How edits to a nanobody change its predicted grip on a Mesorhizobium amidohydrolase

Target, an amidohydrolase from Mesorhizobium (possibly one domain of it): MSNFVLIENGVVVQSDRTGDQPGGFTAAPEEVCPGYLFDGQIFTAPDPSPPERPMVPKSVVQARIIEAGKMPDAYAALTQNAVYFARWFAPDRPEVYCDDPDAIQLVTALGLDPNAILAPA

Starting binder, a nanobody: DVQLVESGGGLVNPGGSLRLSCAASGRTFSTYLMGWFRQAPGKEREFVVAIDSDGFTDDAVSLEGRFTISRDNAKNTVYLQINSLRPEDTAVYYCASRRAGLLMLGLNARNMDYWGQGTLVTVSS

In silico complex, binder last:
């Protein structure tokens, strides 16, 4: 039941559970791990990060559209405007949000279910 | 909720120009696609022009580039510049919005989430 932590600028940055207290480490409750805050007396868990919106790879979306037999229609829609083409096929943006309203409209216009086509991988 | 208020409508002569404004309030303006639609008497509401959150625009081809949209995110305001006005441009002009996406698809009235009350533009014949 030995937890020793290293604290830098009020934040736990390391823990050691090997049984001996390393130099510069502080005794801590068992649940304390890196990321906890320390004010000099009390350890507190950090606030949780906000949930992220799920994304799906564009390649997975395309494969699902191909499997459904609708890729020629999707191609026509995505190439009707050079900006649409550039945004969809940008190599440094390989994912799209599952709830993207334009992706939903594209899939719906193909007669397909956005919940199936845009589901996370 | 997003609330949209149009202004700047009025009576203009053919060949004239007019600038409409749409003030947005409520949730984050900067993540919304903003658009202008119009409805002439006895006709369906039709798409005029839209601008997405990144500043890219798409306009109805039939309007021959006479309609230019711009946005000022600091003022939460969208503008419509109408040039070379014709009598057939007489309509109620509506500001509309929806959340921006990766593309600008489905720019029709049924896909817009929020609407202003409209401002009347009359071009004398």
């Amino acid at each position: 039941m030995s937890n020793f932590v290293l604290i830098e600028n009020g934040v736990v940055v390391q823990s050691d559970r090997t049984g001996d207290q390393p130099g510069g480490f502080t005794a801590a409750p068992e649940e304390v791990c890196p990321g906890y805050l320390f004010d000099g007396q009390i350890f507190t868990a950090p606030d949780p990060s906000p949930p992220e919106r799920p994304m799906v790879p564009k390649s997975v979306v395309q494969a699902r559209i191909i499997e459904a037999g609708k890729m020629p229609d999707a191609y026509a829609a995505l190439t009707q405007n050079a900006v649409y083409f550039a945004r969809w096929f940008a190599p440094d943006r390989p994912e799209v949000y599952c709830d993207d309203p334009d992706a939903i409209q594209l899939v719906t216009a193909l007669g397909l279910d956005p919940n199936a086509i845009l589901a996370p991988a | 909720d997003v609330q949209l208020v149009e202004s700047g409508g009025g009576l203009v002569n053919p060949g004239g120009s007019l600038r409409l404004s749409c003030a947005a309030s409520g949730r984050t303006f900067s993540t919304y696609l903003m658009g202008w639609f119009r409805q002439a008497p006895g006709k369906e509401r039709e798409f005029v022009v839209a601008i997405d959150s990144d500043g890219f625009t798409d306009d109805a081809v039939s309007l021959e580039g006479r309609f230019t949209i711009s946005r000022d995110n600091a003022k939460n305001t969208v503008y419509l510049q109408i040039n070379s006005l014709r009598p057939e441009d007489t309509a109620v002009y509506y500001c509309a919005s929806r959340r921006a996406g990766l593309l600008m698809l489905g720019l029709n009235a049924r896909n817009m989430d929020y609407w202003g009350q409209g401002t009347l533009v009359t071009v004398s014949s």

Both the structures and the effects on binding described here are computed, not measured at the bench. Residues are numbered sequentially along each chain shown, so the nanobody numbers do not follow an antibody numbering scheme.

The site on the target combines charge with greasy surface. Arg87 offers positive charge, while Asp99, Asp100 and Asp102 offer negative charge. Between and around them lie Leu78, Val83, Tyr84, Trp88, Val96, Pro101 and Leu106, with Gln105 as a polar neighbor. The binder meets this surface with its second and third loops. In the second loop, binder Asp52 and Asp54 form salt bridges with target Arg87, Phe56 packs against target Val83 and Arg87, and Asp58 hydrogen-bonds to target Tyr84. In the third loop, binder Arg98 pairs with target Asp102, Leu102 packs against target Arg87 and Trp88, and Leu103 and Leu105 both pack against target Tyr84. The backbones of binder residues 102 to 105 add hydrogen bonds to the target, and Asn111 hydrogen-bonds to target Gln105. One feature looks awkward: binder Arg99 sits near target Arg53, which carries the same charge.

The first design makes two edits in the second loop: aspartate 54 to phenylalanine and phenylalanine 56 to valine. Asp54 holds a salt bridge with target Arg87, and Phe56 packs on target Val83 and the same arginine. Predicted binding is weaker, and the starting binder remains the working design. The model places neither new side chain reliably. A likely factor is that phenylalanine 54 has no negative charge to set against target Arg87, though the two edits cannot be separated.

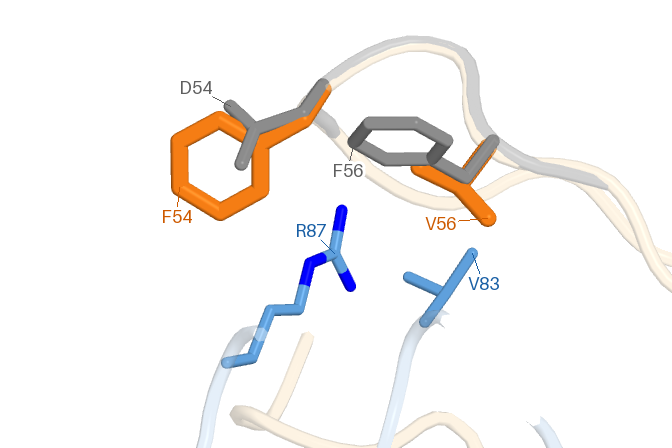
Phenylalanine 54 and valine 56 near target Val83 and Arg87, laid onto the earlier design's pose, with old side chains gray, new ones orange and target residues blue. Only one of the repeated predictions is pictured each time, with dashes for its possible hydrogen bonds; the description keeps to bonds found in a majority of the models.

The next design moves to the third loop, with leucine 102 to isoleucine and leucine 105 to histidine. Leu102 packs on target Arg87 and Trp88, and its backbone hydrogen-bonds to target Arg87, Asp100 and Asp102. Leu105 packs on target Tyr84 and Leu106, with a backbone hydrogen bond to target Asp102. This pair ranks worse, so the working design is kept. One possible reason is that histidine is more polar than the leucine it replaces beside target Leu106, but the model gives no dependable contacts for either new residue.

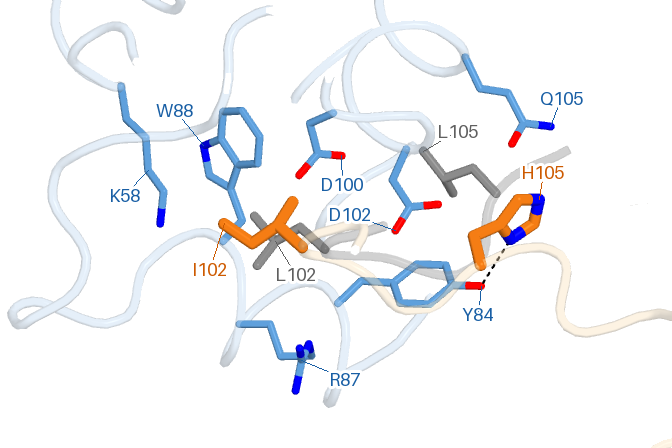
Isoleucine 102 and histidine 105 near target Tyr84, Arg87, Trp88 and Asp102.

Isoleucine 102 returns in a design that pairs it with a different edit, alanine 100 to glutamine. Ala100 makes only slight contact with target Pro101, while Leu102 has the packing and backbone bonds just described. Predicted affinity is far higher, and both edits are carried forward. Isoleucine 102 now packs on target Val96 and Asp100 as well as Arg87 and Trp88, and glutamine 100 lies lightly against target Arg87 and Pro101. The wider packing by a nonpolar side chain probably helps. Still, the same isoleucine was part of the previous, weaker design, so the gain belongs to the pair.

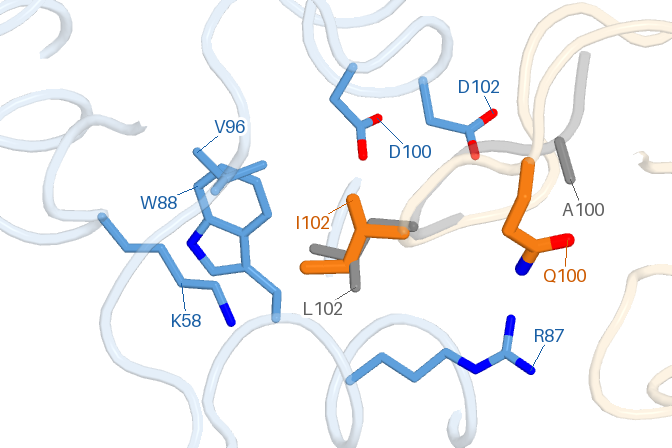
Glutamine 100 and isoleucine 102 near target Arg87, Trp88, Val96 and Asp100.

Four edits come next: phenylalanine 56 to glycine, glycine 101 to serine, isoleucine 102 to phenylalanine, and methionine 104 to leucine. Phe56 packs on target Val83 and Arg87. Gly101 brushes target Asp100, Pro101 and Asp102. Ile102 has the broad packing just gained, and Met104 packs on target Tyr84 while its backbone hydrogen-bonds there. The design ranks far worse and is dropped. Glycine 56 has no side chain with which to cover target Val83, which may contribute, but the loss cannot be assigned to any single edit.

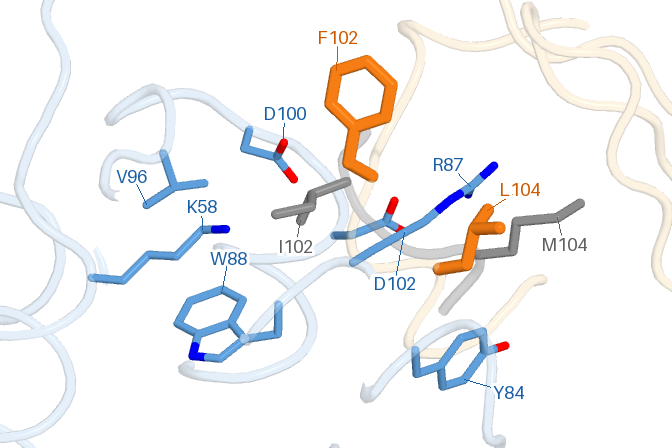
Phenylalanine 102 and leucine 104 near target Tyr84, Arg87, Trp88 and Val96, laid onto the earlier design's pose.

Phenylalanine 102 is tried again, now alongside phenylalanine 56 to isoleucine, asparagine 108 to aspartate, and asparagine 111 to aspartate. The old residues at 56 and 102 pack as before, Asn108 has no steady contact with the target, and Asn111 hydrogen-bonds to target Gln105. Predicted binding is much weaker, and the working design does not change. Phenylalanine is bulkier than isoleucine and may not fit the space beside target Trp88 and Val96. That is consistent with both designs that carry it, although neither tests it alone.

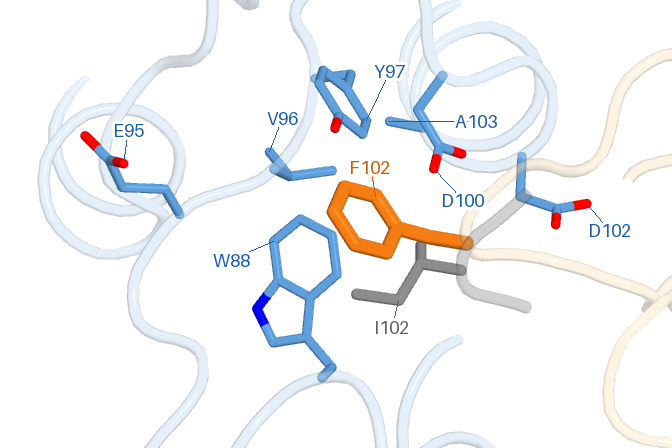
Phenylalanine 102 near target Trp88, Val96, Asp100 and Asp102, laid onto the earlier design's pose.

Position 102 changes character in the following design, from isoleucine to glutamine, together with glycine 106 to isoleucine. Ile102 packs on target Arg87, Trp88, Val96 and Asp100, while Gly106 makes only light contact with target Gln105. Predicted affinity is far lower, so neither edit is kept. A polar glutamine is a poor replacement for a greasy side chain against target Trp88 and Val96, which may explain part of the drop. The added bulk at position 106 could matter too.

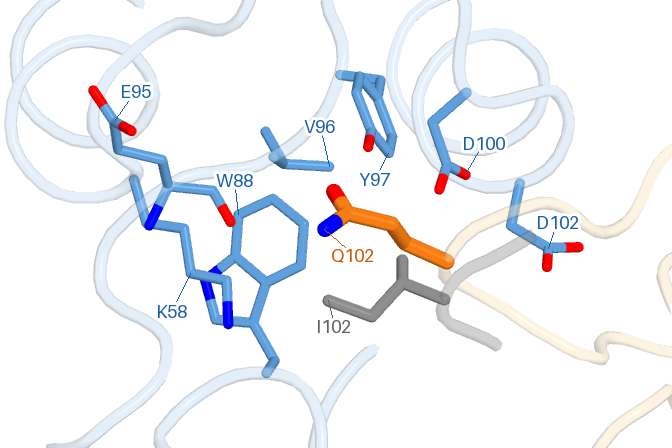
Glutamine 102 near target Trp88, Val96, Asp100 and Asp102, laid onto the earlier design's pose.

Charge is the theme of a design with aspartate 52 to asparagine, aspartate 54 to glycine, arginine 98 to lysine, and asparagine 111 to tyrosine. Asp52 and Asp54 both form salt bridges with target Arg87. Arg98 packs on target Pro101 and pairs with target Asp102, and Asn111 hydrogen-bonds to target Gln105. The result ranks far worse, and the working design stands. Two negative charges facing target Arg87 disappear together, a plausible reason for much of the loss, though the edits at 98 and 111 may also play a part.

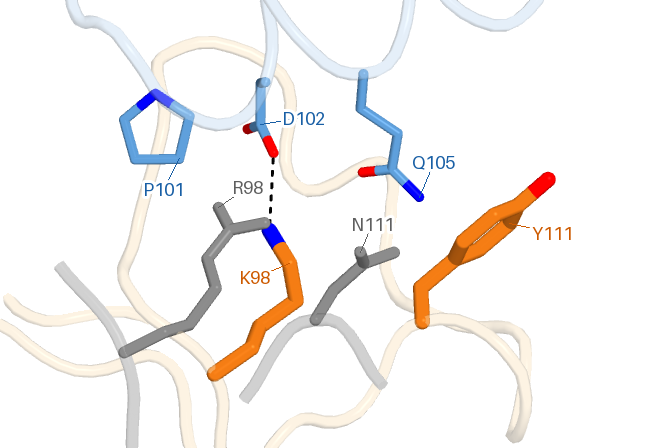
Lysine 98 and tyrosine 111 near target Pro101, Asp102 and Gln105.

Arginine 98 is edited again, this time to glutamine, along with glycine 101 to leucine. Arg98 has its salt bridge with target Asp102 and its packing on target Pro101, and Gly101 lies lightly against target Asp100, Pro101 and Asp102. Predicted binding is greatly reduced, and the design is set aside. Glutamine is neutral, so it cannot keep the charge pairing with target Asp102. Leucine 101 may add to the problem, and the pair does not show how much.

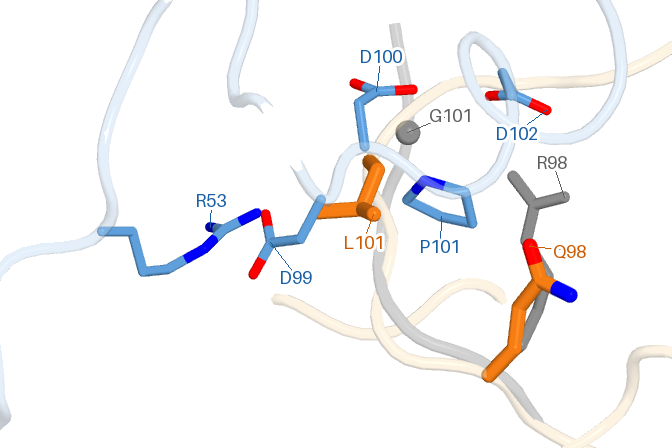
Glutamine 98 and leucine 101 near target Asp99, Asp100, Pro101 and Asp102, laid onto the earlier design's pose.

A run of third-loop edits follows: glutamine 100 to phenylalanine, glycine 101 to tyrosine, methionine 104 to asparagine, and leucine 105 to methionine. Gln100 and Gly101 touch the target only lightly, around Pro101. Met104 packs on target Tyr84, and Leu105 packs on target Tyr84, Gln105 and Leu106. With all four changed, the design ranks far worse and the working design is retained. Large aromatic side chains at 100 and 101 may crowd a closely approached stretch of the target, but four simultaneous edits leave the cause open.

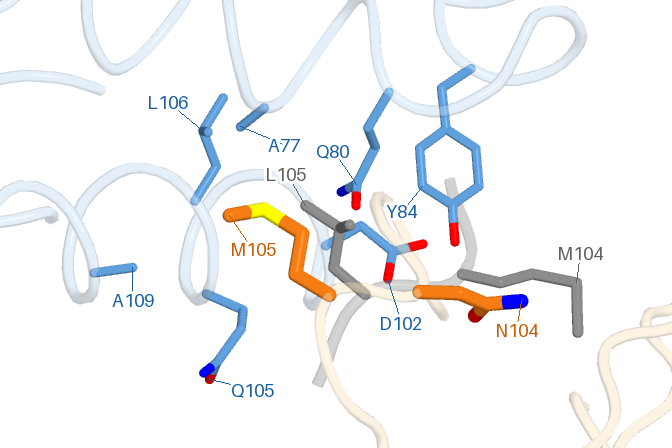
Asparagine 104 and methionine 105 near target Gln80, Tyr84, Gln105 and Leu106, laid onto the earlier design's pose.

Two packing residues turn polar in the design with phenylalanine 56 to glutamine and isoleucine 102 to lysine. Phe56 packs on target Val83 and Arg87, and Ile102 on target Arg87, Trp88, Val96 and Asp100. Predicted affinity falls sharply, and the edits are not adopted. Both replacements put polar or charged groups where nonpolar ones had packed, which probably costs favorable contact, though how the loss divides between them is unknown.

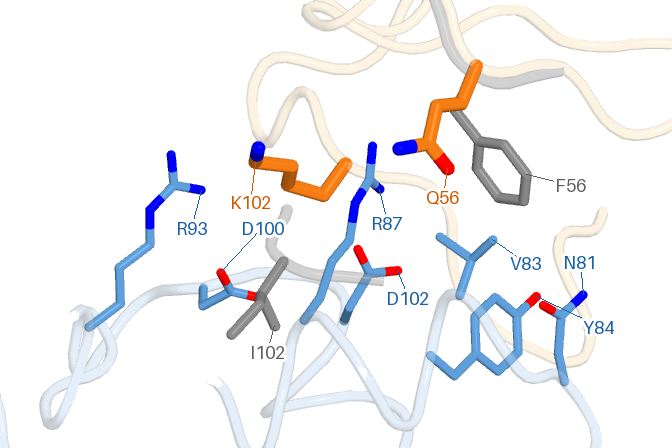
Glutamine 56 and lysine 102 near target Val83, Tyr84, Arg87 and Asp100, laid onto the earlier design's pose.

Another design combines aspartate 54 to glutamate, aspartate 58 to glycine, asparagine 108 to aspartate, and asparagine 111 to histidine. Asp54 pairs with target Arg87, Asp58 now only grazes target Tyr84, Asn108 has no steady contact, and Asn111 hydrogen-bonds to target Gln105. Predicted binding is improved, and all four edits join the working design. Glutamate 54 pairs with target Arg93 as well as Arg87, and histidine 111 keeps the hydrogen bond to target Gln105. Glycine 58 and aspartate 108 make no steady contact. Elsewhere, binder Leu103 now also packs on target Leu78, and the backbone of binder Gly106 hydrogen-bonds to target Asp102. Glutamate keeps the negative charge on a longer side chain, a likely but unisolated contributor.

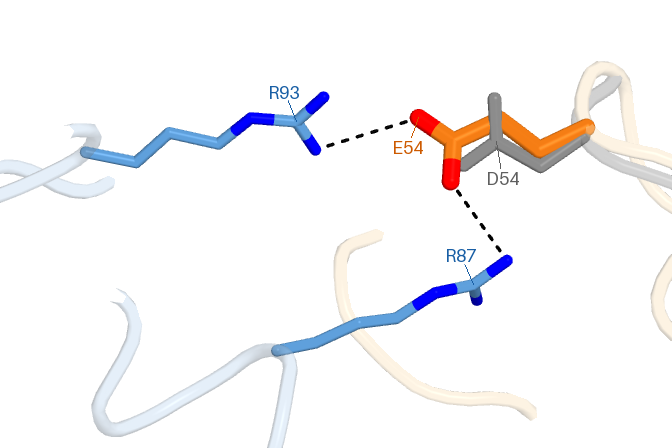
Glutamate 54 near target Arg87 and Arg93, with the old binder laid onto the new pose.

The first loop enters with arginine 27 to lysine, joined by leucine 103 to histidine. Arg27 packs on target Asp47, and Leu103 packs on target Leu78, Tyr84 and Asp102, with a backbone hydrogen bond to target Asp102. The design ranks far worse, and neither edit is kept. Lysine preserves the positive charge at 27, whereas histidine is more polar than leucine beside target Leu78. The second change is therefore the easier one to suspect, but the pair does not prove it.

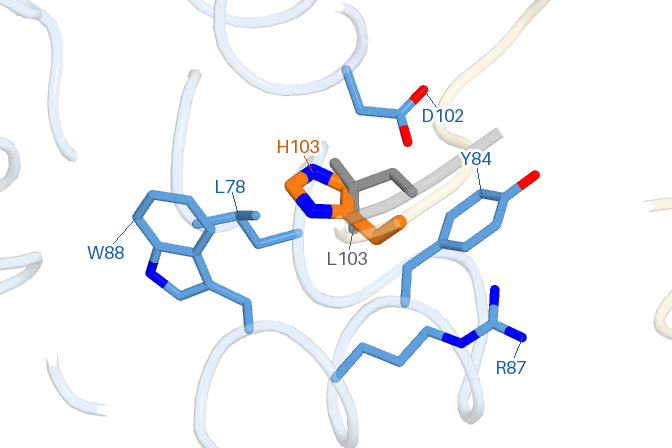
Histidine 103 near target Leu78, Tyr84, Trp88 and Asp102.

Two charges are introduced side by side with glutamine 100 to glutamate and glycine 101 to lysine. Gln100 touches target Arg87 and Pro101 lightly, and Gly101 does the same with target Arg87, Asp100, Pro101 and Asp102. Predicted binding is much weaker, leaving the working design in place. The contacts do not explain this well, because each new charge has both attractive and repulsive neighbors on the target.

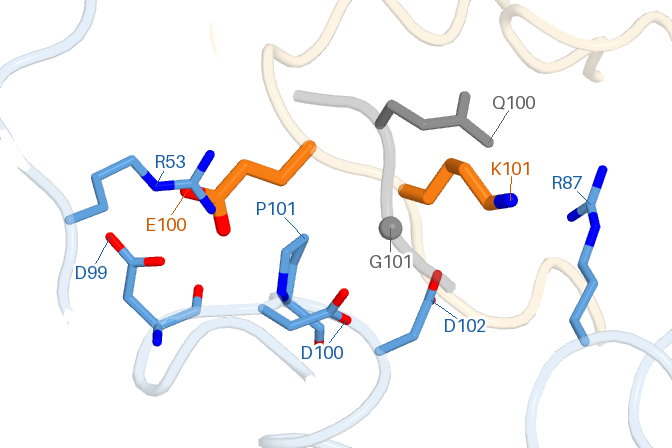
Glutamate 100 and lysine 101 near target Arg87, Asp100, Pro101 and Asp102, laid onto the earlier design's pose.

A broader set spans two loops: arginine 27 to histidine, phenylalanine 29 to aspartate, arginine 98 to glutamine, and leucine 105 to phenylalanine. Arg27 packs on target Asp47, and Phe29 has no steady contact. Arg98 pairs with target Asp102, and Leu105 packs on target Tyr84, Gln105 and Leu106. Predicted affinity is far lower, and the set is rejected. Losing the positive charge opposite target Asp102 is again a reasonable suspect, as it was when glutamine 98 appeared earlier, but here too it comes with other edits.

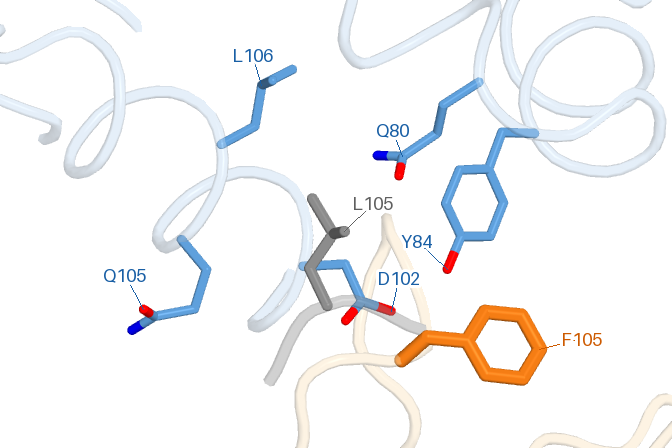
Phenylalanine 105 near target Gln80, Tyr84, Gln105 and Leu106, laid onto the earlier design's pose.

Smaller changes are made in glycine 101 to serine and leucine 103 to threonine. Gly101 makes light contact around target Pro101, while Leu103 packs on target Leu78, Tyr84 and Asp102. Even so, the design ranks far worse, and the working design is unchanged. Threonine is smaller and more polar than leucine, so it probably covers target Leu78 and Tyr84 less well. The serine may also contribute.

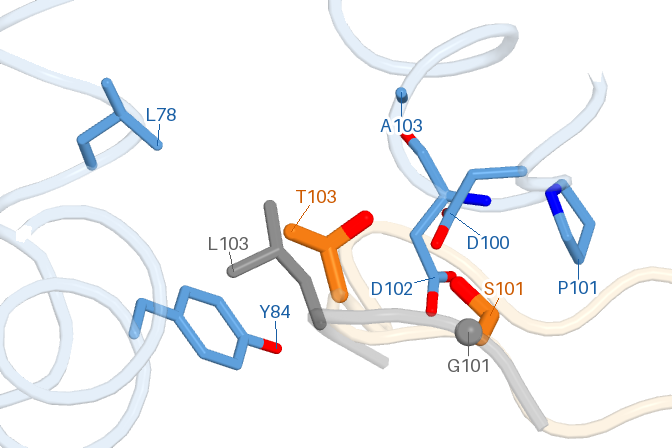
Serine 101 and threonine 103 near target Leu78, Tyr84, Pro101 and Asp102, laid onto the earlier design's pose.

Phenylalanine 29 to tryptophan is paired with phenylalanine 56 to leucine. Phe29 has no steady contact with the target, and Phe56 packs on target Val83, Tyr84 and Arg87. Predicted affinity is higher, and both edits are accepted. Leucine 56 still packs on target Val83 and Arg87 but no longer on Tyr84, and tryptophan 29 gains no steady contact. The listed contacts therefore do not explain the gain, nor show which edit brings it.

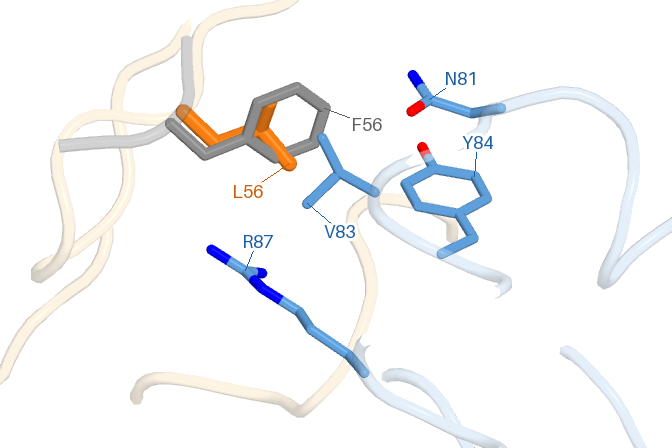
Leucine 56 near target Val83, Tyr84 and Arg87.

This last working design is the best of all those tried, and it ranks far better than the starting binder. Its predicted interface is only moderately certain.

Best design: DVQLVESGGGLVNPGGSLRLSCAASGRTWSTYLMGWFRQAPGKEREFVVAIDSEGLTGDAVSLEGRFTISRDNAKNTVYLQINSLRPEDTAVYYCASRRQGILMLGLDARHMDYWGQGTLVTVSS

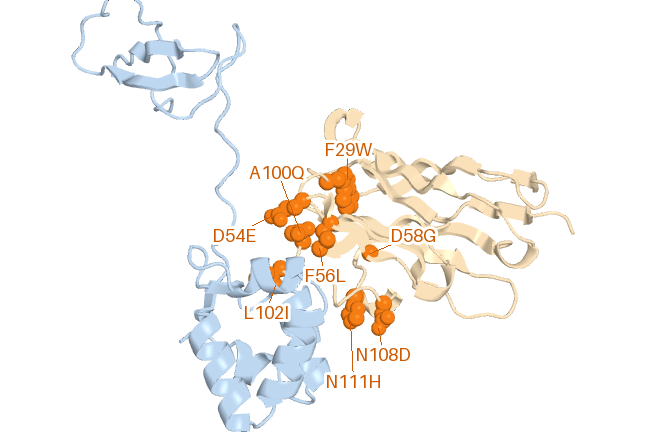
The whole complex, with the target pale blue, the binder pale orange, and the side chains that differ from the starting binder shown as orange spheres.

Taken together, the predictions favor a binder that matches this target's charges and covers the greasy surface between them. In the second loop, positions 52 and 54 face target Arg87 and appear to need negative side chains. Glutamate 54 belongs to an improved design, while phenylalanine and glycine there belong to weaker ones. Position 56 favors a nonpolar side chain that packs on target Val83 and Arg87. Leucine and phenylalanine both serve in working designs, but valine and isoleucine appear in weaker combinations, so being nonpolar is not a guarantee.

In the third loop, arginine at 98 is the favored partner for target Asp102; lysine and glutamine appear only in weaker designs. Position 102 calls for a nonpolar side chain of moderate size against target Trp88 and Val96. Isoleucine does well beside glutamine 100, while phenylalanine, glutamine and lysine all accompany large losses. Leucines at 103 and 105 and methionine at 104 are best left in place around target Tyr84, since every design that replaces one of them ranks lower. Glycine 101 is also best kept: serine, leucine, tyrosine and lysine all coincide with large losses. At 111, a side chain that can hydrogen-bond to target Gln105 is favored, and histidine does this in the best design.

The main things to avoid are removing charge opposite target Arg87 or Asp102, putting polar groups into the greasy contacts, and adding side chains at position 101. Because every design changes more than one residue, these remain patterns to test one edit at a time, not settled rules.